The target is an archaeal acylphosphatase.

Target sequence: MKRAEIRVFGDVQGVFYRSFVETRARMNNIVGWVKNESDGSVSIVAEGEDADAERFVKAIQVRDGTRHVERTQVIWSEASGAFSDFKRLH

Starting minibinder sequence: SEELTPEEKRIKARRYRALDRLIDRMAEIAKEAGFEGEDLDEAEEIFEDLRDRNLGNVGRLGEEEFERAYDRVLREAERIAEEHLRQ

Co-folded model of the target and the binder:
């Protein structure tokens, strides 16, 4: 299992992006959280099986007319095992 | 069994795709009602709480129950948006 610490930049706040991320996390059996940051970016922590986590990171990089991910930073590490669900944080 | 059967996995996957469409519809509803900035973040939380209460365990609902819950979420989101417009 692996962990991704993710920062997403673009048109990603005020467009239901956290809800989109949550749906993708549940589809890929990902646990962790998503949070809006004050600088307009979105922070995500994602843990799951290696292939699932890799699919998740690709799936959240959308450009769909409403949501535009322009840049994504990802740091991979060993899963902490600290999460049992995926949550939106405020 | 505690693990999902292949058929249950297919149903779950189909229902998560429907939840994508629900998210897009809820975002449209909020935009048409004039939610902006921090109000739009608040609208997202309100609408997602509706979804969680009605559709929280996607795999446990019967087909008719899922459809009714989906429609109920949209109807309530529209009601909340209508109330916002009256402000």
């Amino acid at each position: 299992m692996k962990r991704a610490e993710i920062r997403v930049f673009g048109d990603v706040q005020g467009v239901f992006y956290r809800s989109f991320v949550e749906t993708r996390a549940r589809m890929n059996n990902i646990v962790g959280w998503v949070k809006n940051e004050s600088d307009g970016s979105v922070s995500i922590v994602a843990e799951g099986e290696d292939a699932d986590a890799e699919r998740f990171v690709k799936a959240i990089q959308v450009r769909d007319g409403t949501r535009h991910v322009e840049r994504t930073q990802v740091i991979w590490s060993e899963a902490s095992g600290a999460f049992s669900d995926f949550k939106r944080l405020h | 069994s505690e693990e999902l059967t292949p058929e249950e996995k297919r149903i779950k996957a189909r229902r998560y795709r429907a939840l994508d469409r629900l998210i897009d519809r809820m975002a449209e509803i909020a935009k048409e009602a004039g939610f902006e900035g921090e109000d739009l973040d608040e609208a997202e939380e309100i609408f997602e709480d509706l979804r969680d209460r009605n559709l929280g365990n996607v795999g446990r609902l019967g087909e008719e129950e899922f459809e009714r819950a989906y429609d109920r979420v949209l109807r309530e989101a529209e009601r909340i948006a209508e109330e916002h417009l009256r402000q």

All structures and outcomes here are computed predictions, and none has been tested by experiment.

Q: True or false: M26Q, in the binder's first helix, weakens predicted binding relative to the starting design.

A: False, predicted binding is stronger. The methionine rests against target F16, while the glutamine only grazes it. Elsewhere, binder E45 gains a hydrogen bond to target H90, and binder R51 trades a salt bridge with target E22 for a hydrogen bond to target S19. The local contacts do not explain the gain. This mutant becomes the reference, the best design so far, on which further changes are made.

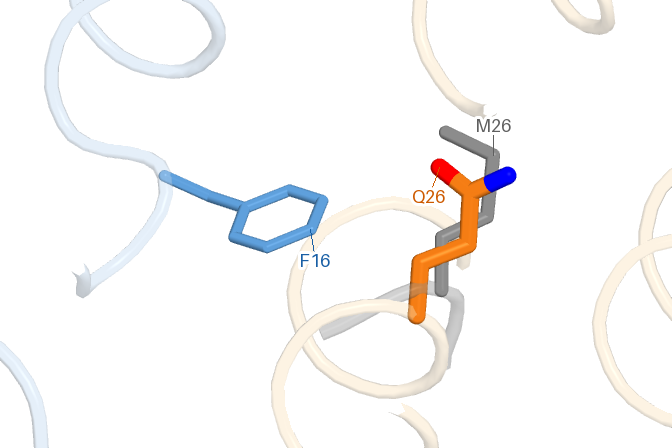
M26Q beside target F16, with the old side chain in gray, the new one in orange and the target's residues in blue. Here and below, any dashes link polar atoms that lie close in one sampled model; the text goes by what most predictions agree on, which may be fewer bonds.

Q: Relative to the reference, is the second-helix mutant R51K predicted to bind more tightly or more loosely?

A: More loosely. The arginine hydrogen bonds to target S19, whereas the lysine finds no lasting partner. Both are positive, so arginine's reach and hydrogen-bonding geometry probably matter more than charge alone. R51 stays.

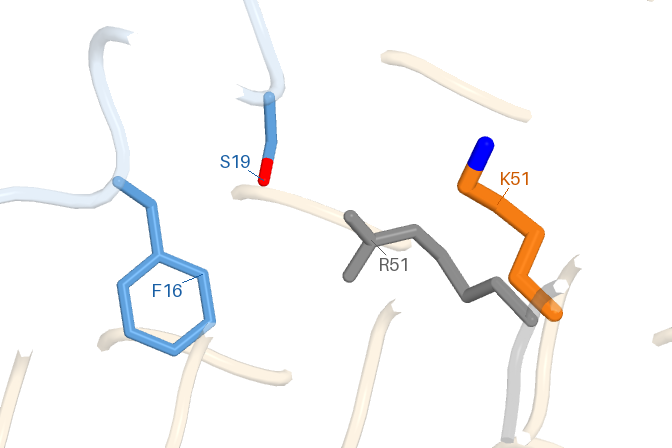
R51K with target F16 and S19.

Q: What binding outcome is expected for Y16F, in the first helix?

A: Likely comparable to the reference. Both rings lie against target T23, R26 and M27, suggesting that the hydroxyl contributes little. The tyrosine is kept.

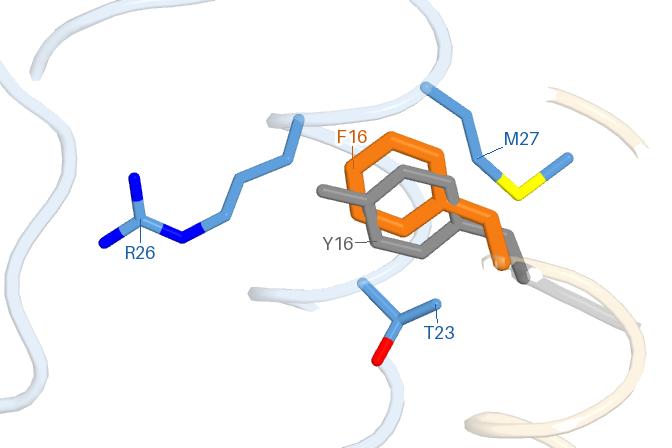
Y16F with target T23, R26 and M27.

Q: Suppose I23E and L40S were present, one in each of the first two helices. Would predicted binding become poorer?

A: Yes, much poorer. In the reference, binder I23 touches target F16 and S19, and binder L40 covers target G14. The mutant cannot be placed reliably on the target, so its contacts are unknown. Making these nonpolar side chains polar may remove important burial, but neither change can be singled out. Both are dropped.

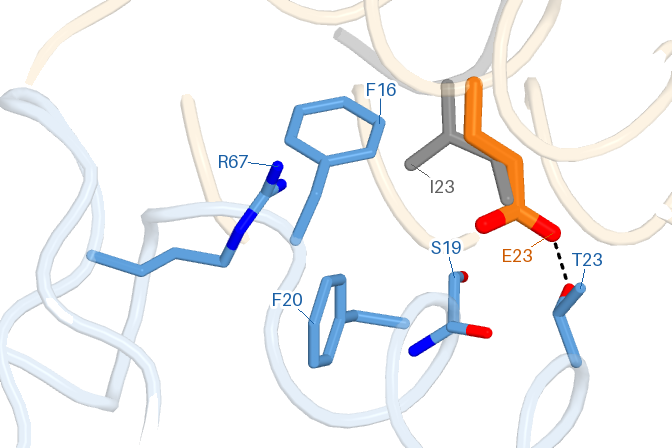
I23E with target F16, S19, F20, T23 and R67.

Q: True or false: F47N with E48D, neighbors in the second helix, weakens predicted binding.

A: True, and the pair is discarded. The aspartate preserves the glutamate's hydrogen bond to target S19 and salt bridge with target R88. The asparagine still touches target F16, but binder A30 loses contact with that ring. Replacing phenylalanine with a small polar group is the more plausible cause, though it is not tested alone.

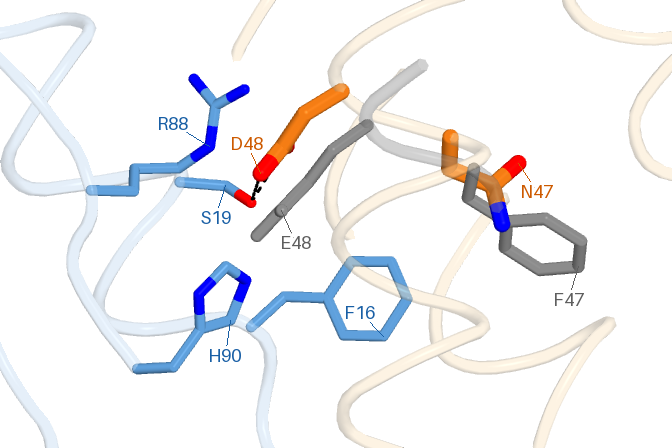
F47N and E48D with target F16, S19, R88 and H90.

Q: Is the E48Y mutant a tighter or a looser binder in the prediction?

A: Looser. The tyrosine leans on target E22 and hydrogen bonds to it, giving up the glutamate's links to target S19 and R88. The new contact apparently cannot make up for those, so E48 stays.

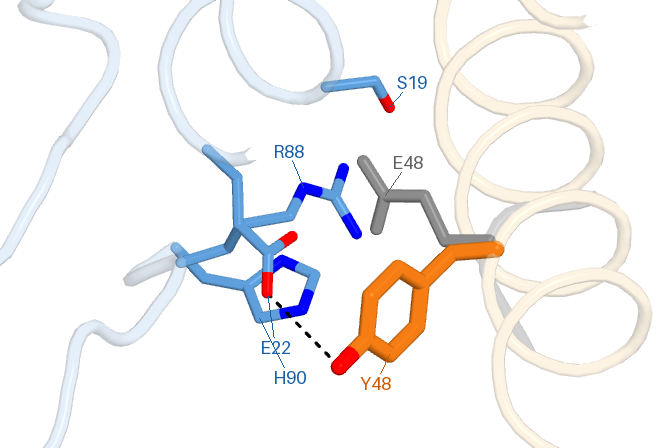
E48Y with target S19, E22, R88 and H90.

Q: How is D20L, in the first helix, expected to affect binding?

A: It is likely much improved. The aspartate makes a hydrogen bond to target T23 and a salt bridge with target R24. Leucine gives up both and settles against target F20, T23 and M27. Covering this largely nonpolar patch seems worth more than the polar bonds, which must compete with water. D20L joins M26Q in the reference.

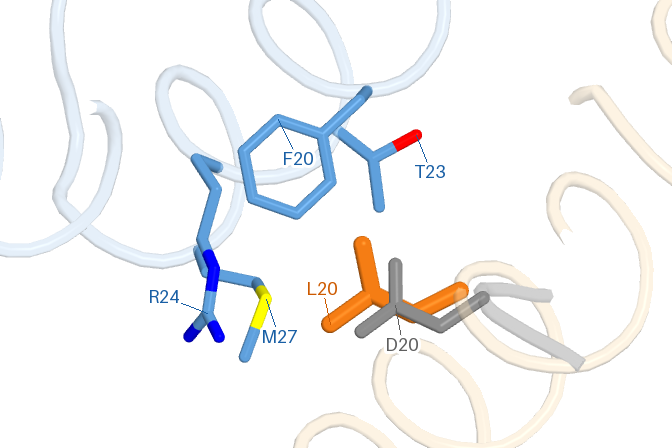
D20L with target F20, T23, R24 and M27.

Q: Suppose E48Q were present. Would this be a poorer binder in the prediction?

A: Yes. Glutamine keeps the hydrogen bond to target S19, adds one to target E22 and still lies against target R88, but it cannot form the salt bridge. Since its shape is nearly that of glutamate, the negative charge appears to matter. The change is dropped.

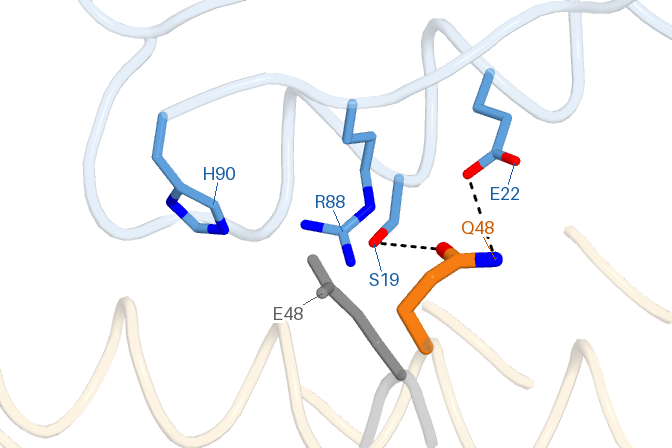
E48Q with target S19, E22, R88 and H90.

Q: True or false: Y16V together with R51F is predicted to weaken binding.

A: True, and greatly. Valine retains the tyrosine's contact with target M27 but no longer reaches target R26, and binder L20 loses touch with M27. The phenylalanine at binder position 51 forfeits the hydrogen bond to target S19 and gains nothing steady. Either change could contribute, and neither is kept.

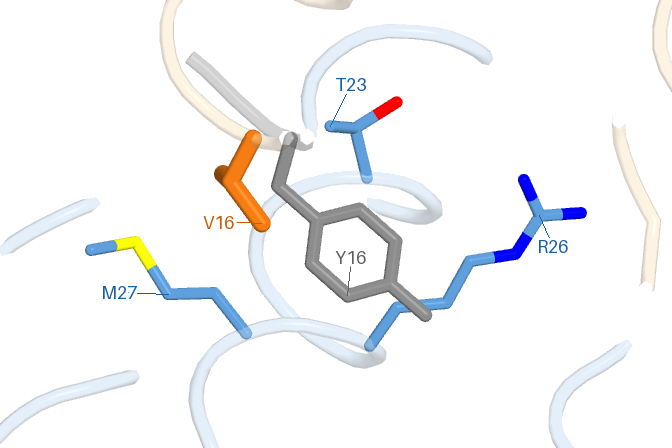
Y16V with target T23, R26 and M27.

Q: Does L20A combined with E44Q give tighter or looser predicted binding?

A: Far looser. Alanine merely brushes target T23 and R24, abandoning the patch that leucine covers. In the second helix, glutamine still touches target F16 and hydrogen bonds to its backbone, but lacks the glutamate's salt bridge with target R18. Lost burial and lost charge pairing may both count. The reference stands.

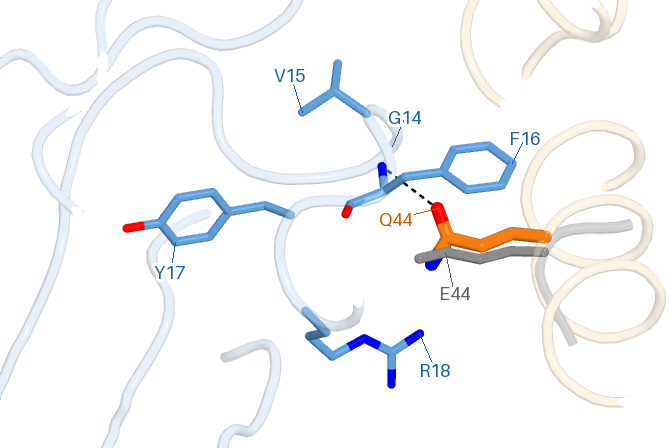
E44Q with target G14, V15, F16, Y17 and R18.

Q: What is the expected binding outcome of E44A with D52N, both in the second helix?

A: Likely severely impaired, so both are rejected. The alanine stays against target F16 but cannot pair with target R18. The asparagine leaves behind both the aspartate's salt bridge with target R88 and its unfavorable closeness to target E22. Removing acids that face the target's arginines seems costly, although this mutant cannot apportion the loss.

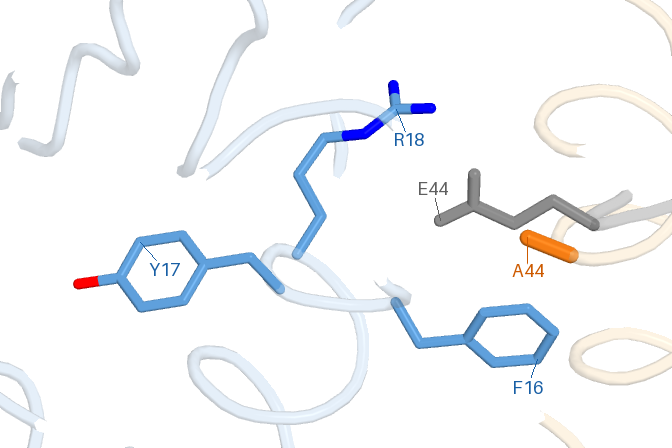
E44A with target F16, Y17 and R18.

Q: Suppose the second helix carried E45L and E48D. Would predicted binding suffer?

A: No, it is about as good as before. Leucine rests on target H90 as the glutamate does, and the aspartate maintains the bonds to target S19 and R88. The shorter acid seems adequate at binder position 48, but without a gain the pair is not adopted.

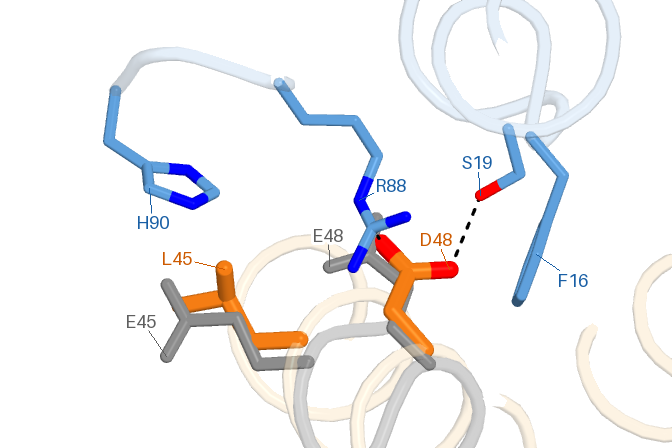
E45L and E48D with target F16, S19, R88 and H90.

Q: True or false: D52N alone makes the binder weaker in the prediction.

A: True. The asparagine only skims target E22, and the salt bridge with target R88 is gone. That attraction apparently outweighs any repulsion from E22, so D52 stays. The loss is smaller than when E44A accompanies it, suggesting that binder E44 makes its own contribution.

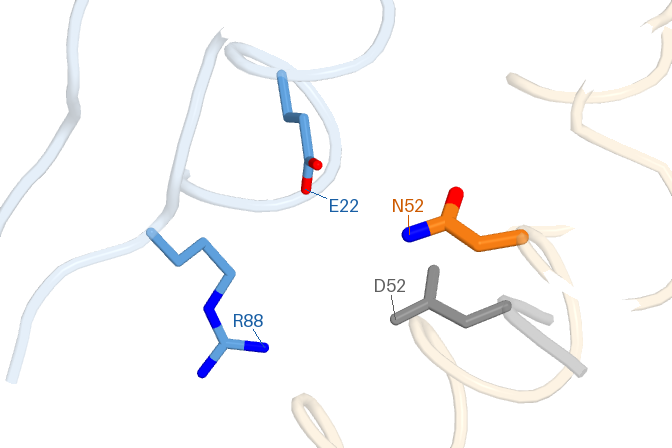
D52N with target E22 and R88.

Q: Is L19S, in the first helix, predicted to tighten or loosen binding?

A: Neither; predicted affinity is about that of the reference. Leucine and serine both make only glancing contact with target T23, which probably explains the tolerance. The leucine remains.

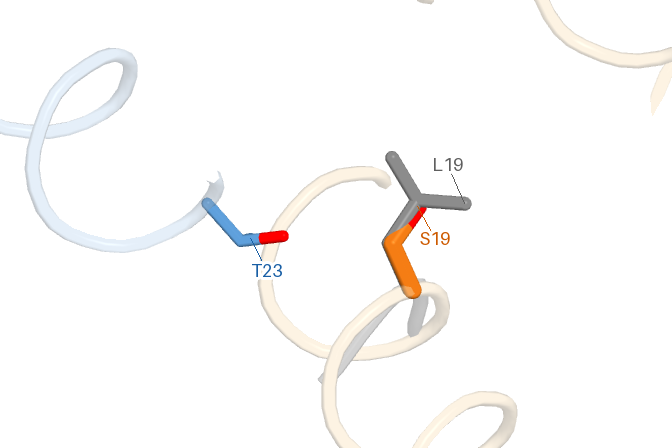
L19S with target T23.

Q: What does the prediction say about binding with D52S?

A: It is likely impaired. The small, neutral serine holds no stable contact with the target, losing the salt bridge to target R88 just as asparagine does. New polar bonds from binder D41 and E44 do not compensate. The aspartate is retained, and its charge again looks useful.

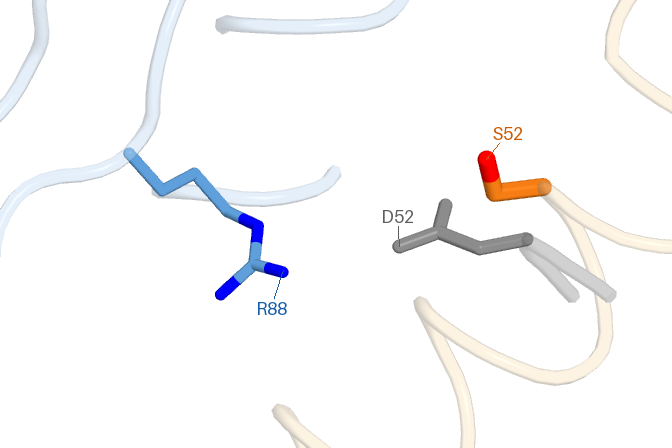
D52S with target R88.

Q: Suppose L40E and R51L were introduced into the second helix. Would the binder be predicted to do more poorly?

A: Yes. Glutamate still covers target G14, though it puts a charge where leucine offers a nonpolar surface. The leucine at binder position 51 loses the hydrogen bond to target S19, as lysine and phenylalanine do. That fits a preference for arginine, but L40E may share the cost. Both changes are set aside.

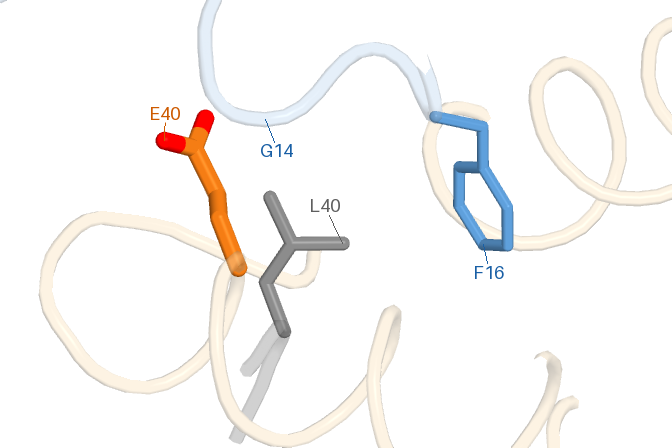
L40E with target G14 and F16.

Q: True or false: D41Y with E48D, both in the second helix, lowers predicted affinity.

A: False, predicted affinity rises. Binder D41 has no persistent partner in the reference, whereas tyrosine lies over the target's loop at Q13 and G14 and hydrogen bonds to Q13. Binder D48 keeps the links to target S19 and R88. Elsewhere, binder E44 gains a hydrogen bond to the backbone of target F16, and binder E45 a salt bridge with target R18. The new ring is the likelier source of the gain, though it is not tested alone. Both changes enter the reference.

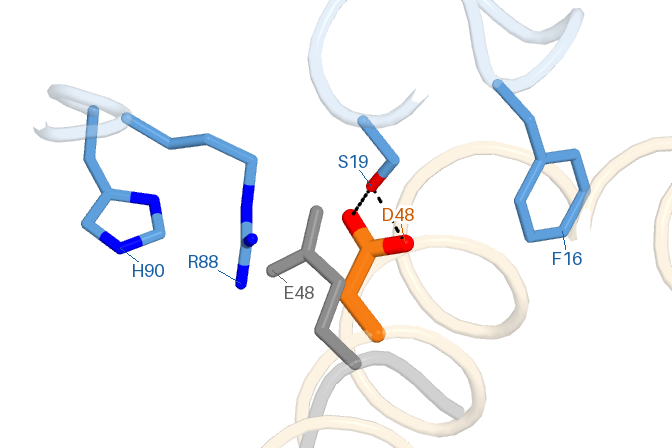
E48D with target F16, S19, R88 and H90.

Q: With L20F and Q26M in the first helix, is binding predicted to be tighter or looser?

A: Looser. Like leucine, the phenylalanine touches target F20, T23, R24 and M27, and methionine touches target F16 as glutamine now does. These contacts do not explain the decline. Undoing the earlier favorable M26Q could account for it, so the cost of the larger ring, if any, is unknown. Neither change is kept.

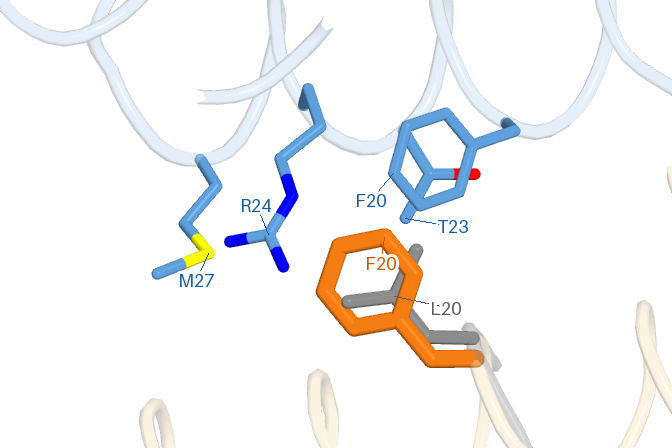
L20F with target F20, T23, R24 and M27.

Q: What effect on binding is expected from A43I, in the second helix?

A: Likely little or none. Alanine and isoleucine both sit at the fringe of target F16, so the extra bulk seems to add no useful contact. The alanine stays.

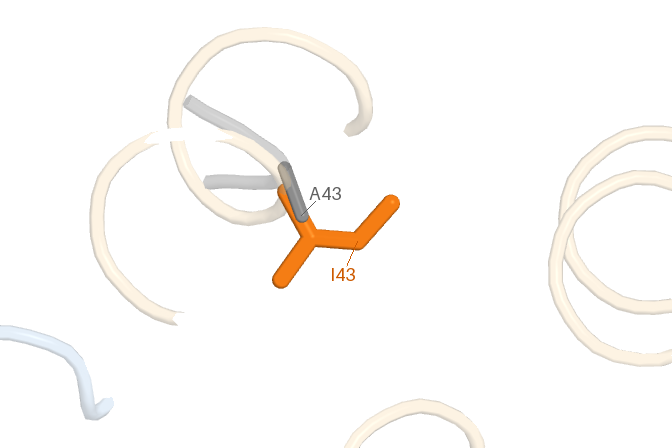
A43I, with no target residue near enough to be drawn.

The best design overall carries D20L, M26Q, D41Y and E48D. It is predicted to bind far better than the starting design, with a confidently modelled interface.

Final sequence: SEELTPEEKRIKARRYRALLRLIDRQAEIAKEAGFEGEDLYEAEEIFDDLRDRNLGNVGRLGEEEFERAYDRVLREAERIAEEHLRQ

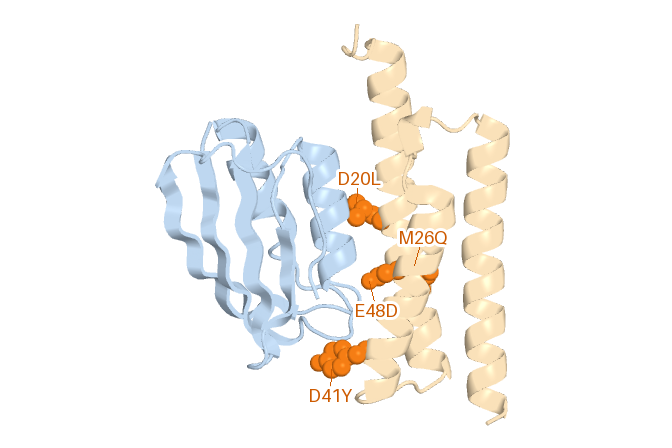
The final complex, with the target in pale blue, the binder in pale orange and side chains that differ from the start as orange spheres.

Against this target, the predictions favor nonpolar cover on the helical patch around target F20, T23 and M27. Leucine suits binder position 20 far better than aspartate, and either tyrosine or phenylalanine serves at position 16. Target F16 is surrounded by binder residues including A27, A30 and F47, with glutamine preferred to methionine at 26. The best design also keeps binder I23 against target S19, and uses binder L40 and Y41 to cover the loop at target Q13 and G14, although these positions are tested only in pairs.

Along the second helix, the predictions favor acids facing the target's arginines: binder E44 toward target R18, and glutamate or aspartate at 48 and aspartate at 52 toward target R88. Arginine is preferred at binder position 51, where it reaches target S19. Binder positions 19 and 43, and probably 45, look more forgiving. The predictions argue against neutralizing the acids at 44, 48 and 52 or replacing R51 and, less certainly, against shrinking the residues at 16 and 20 or making the nonpolar contacts polar.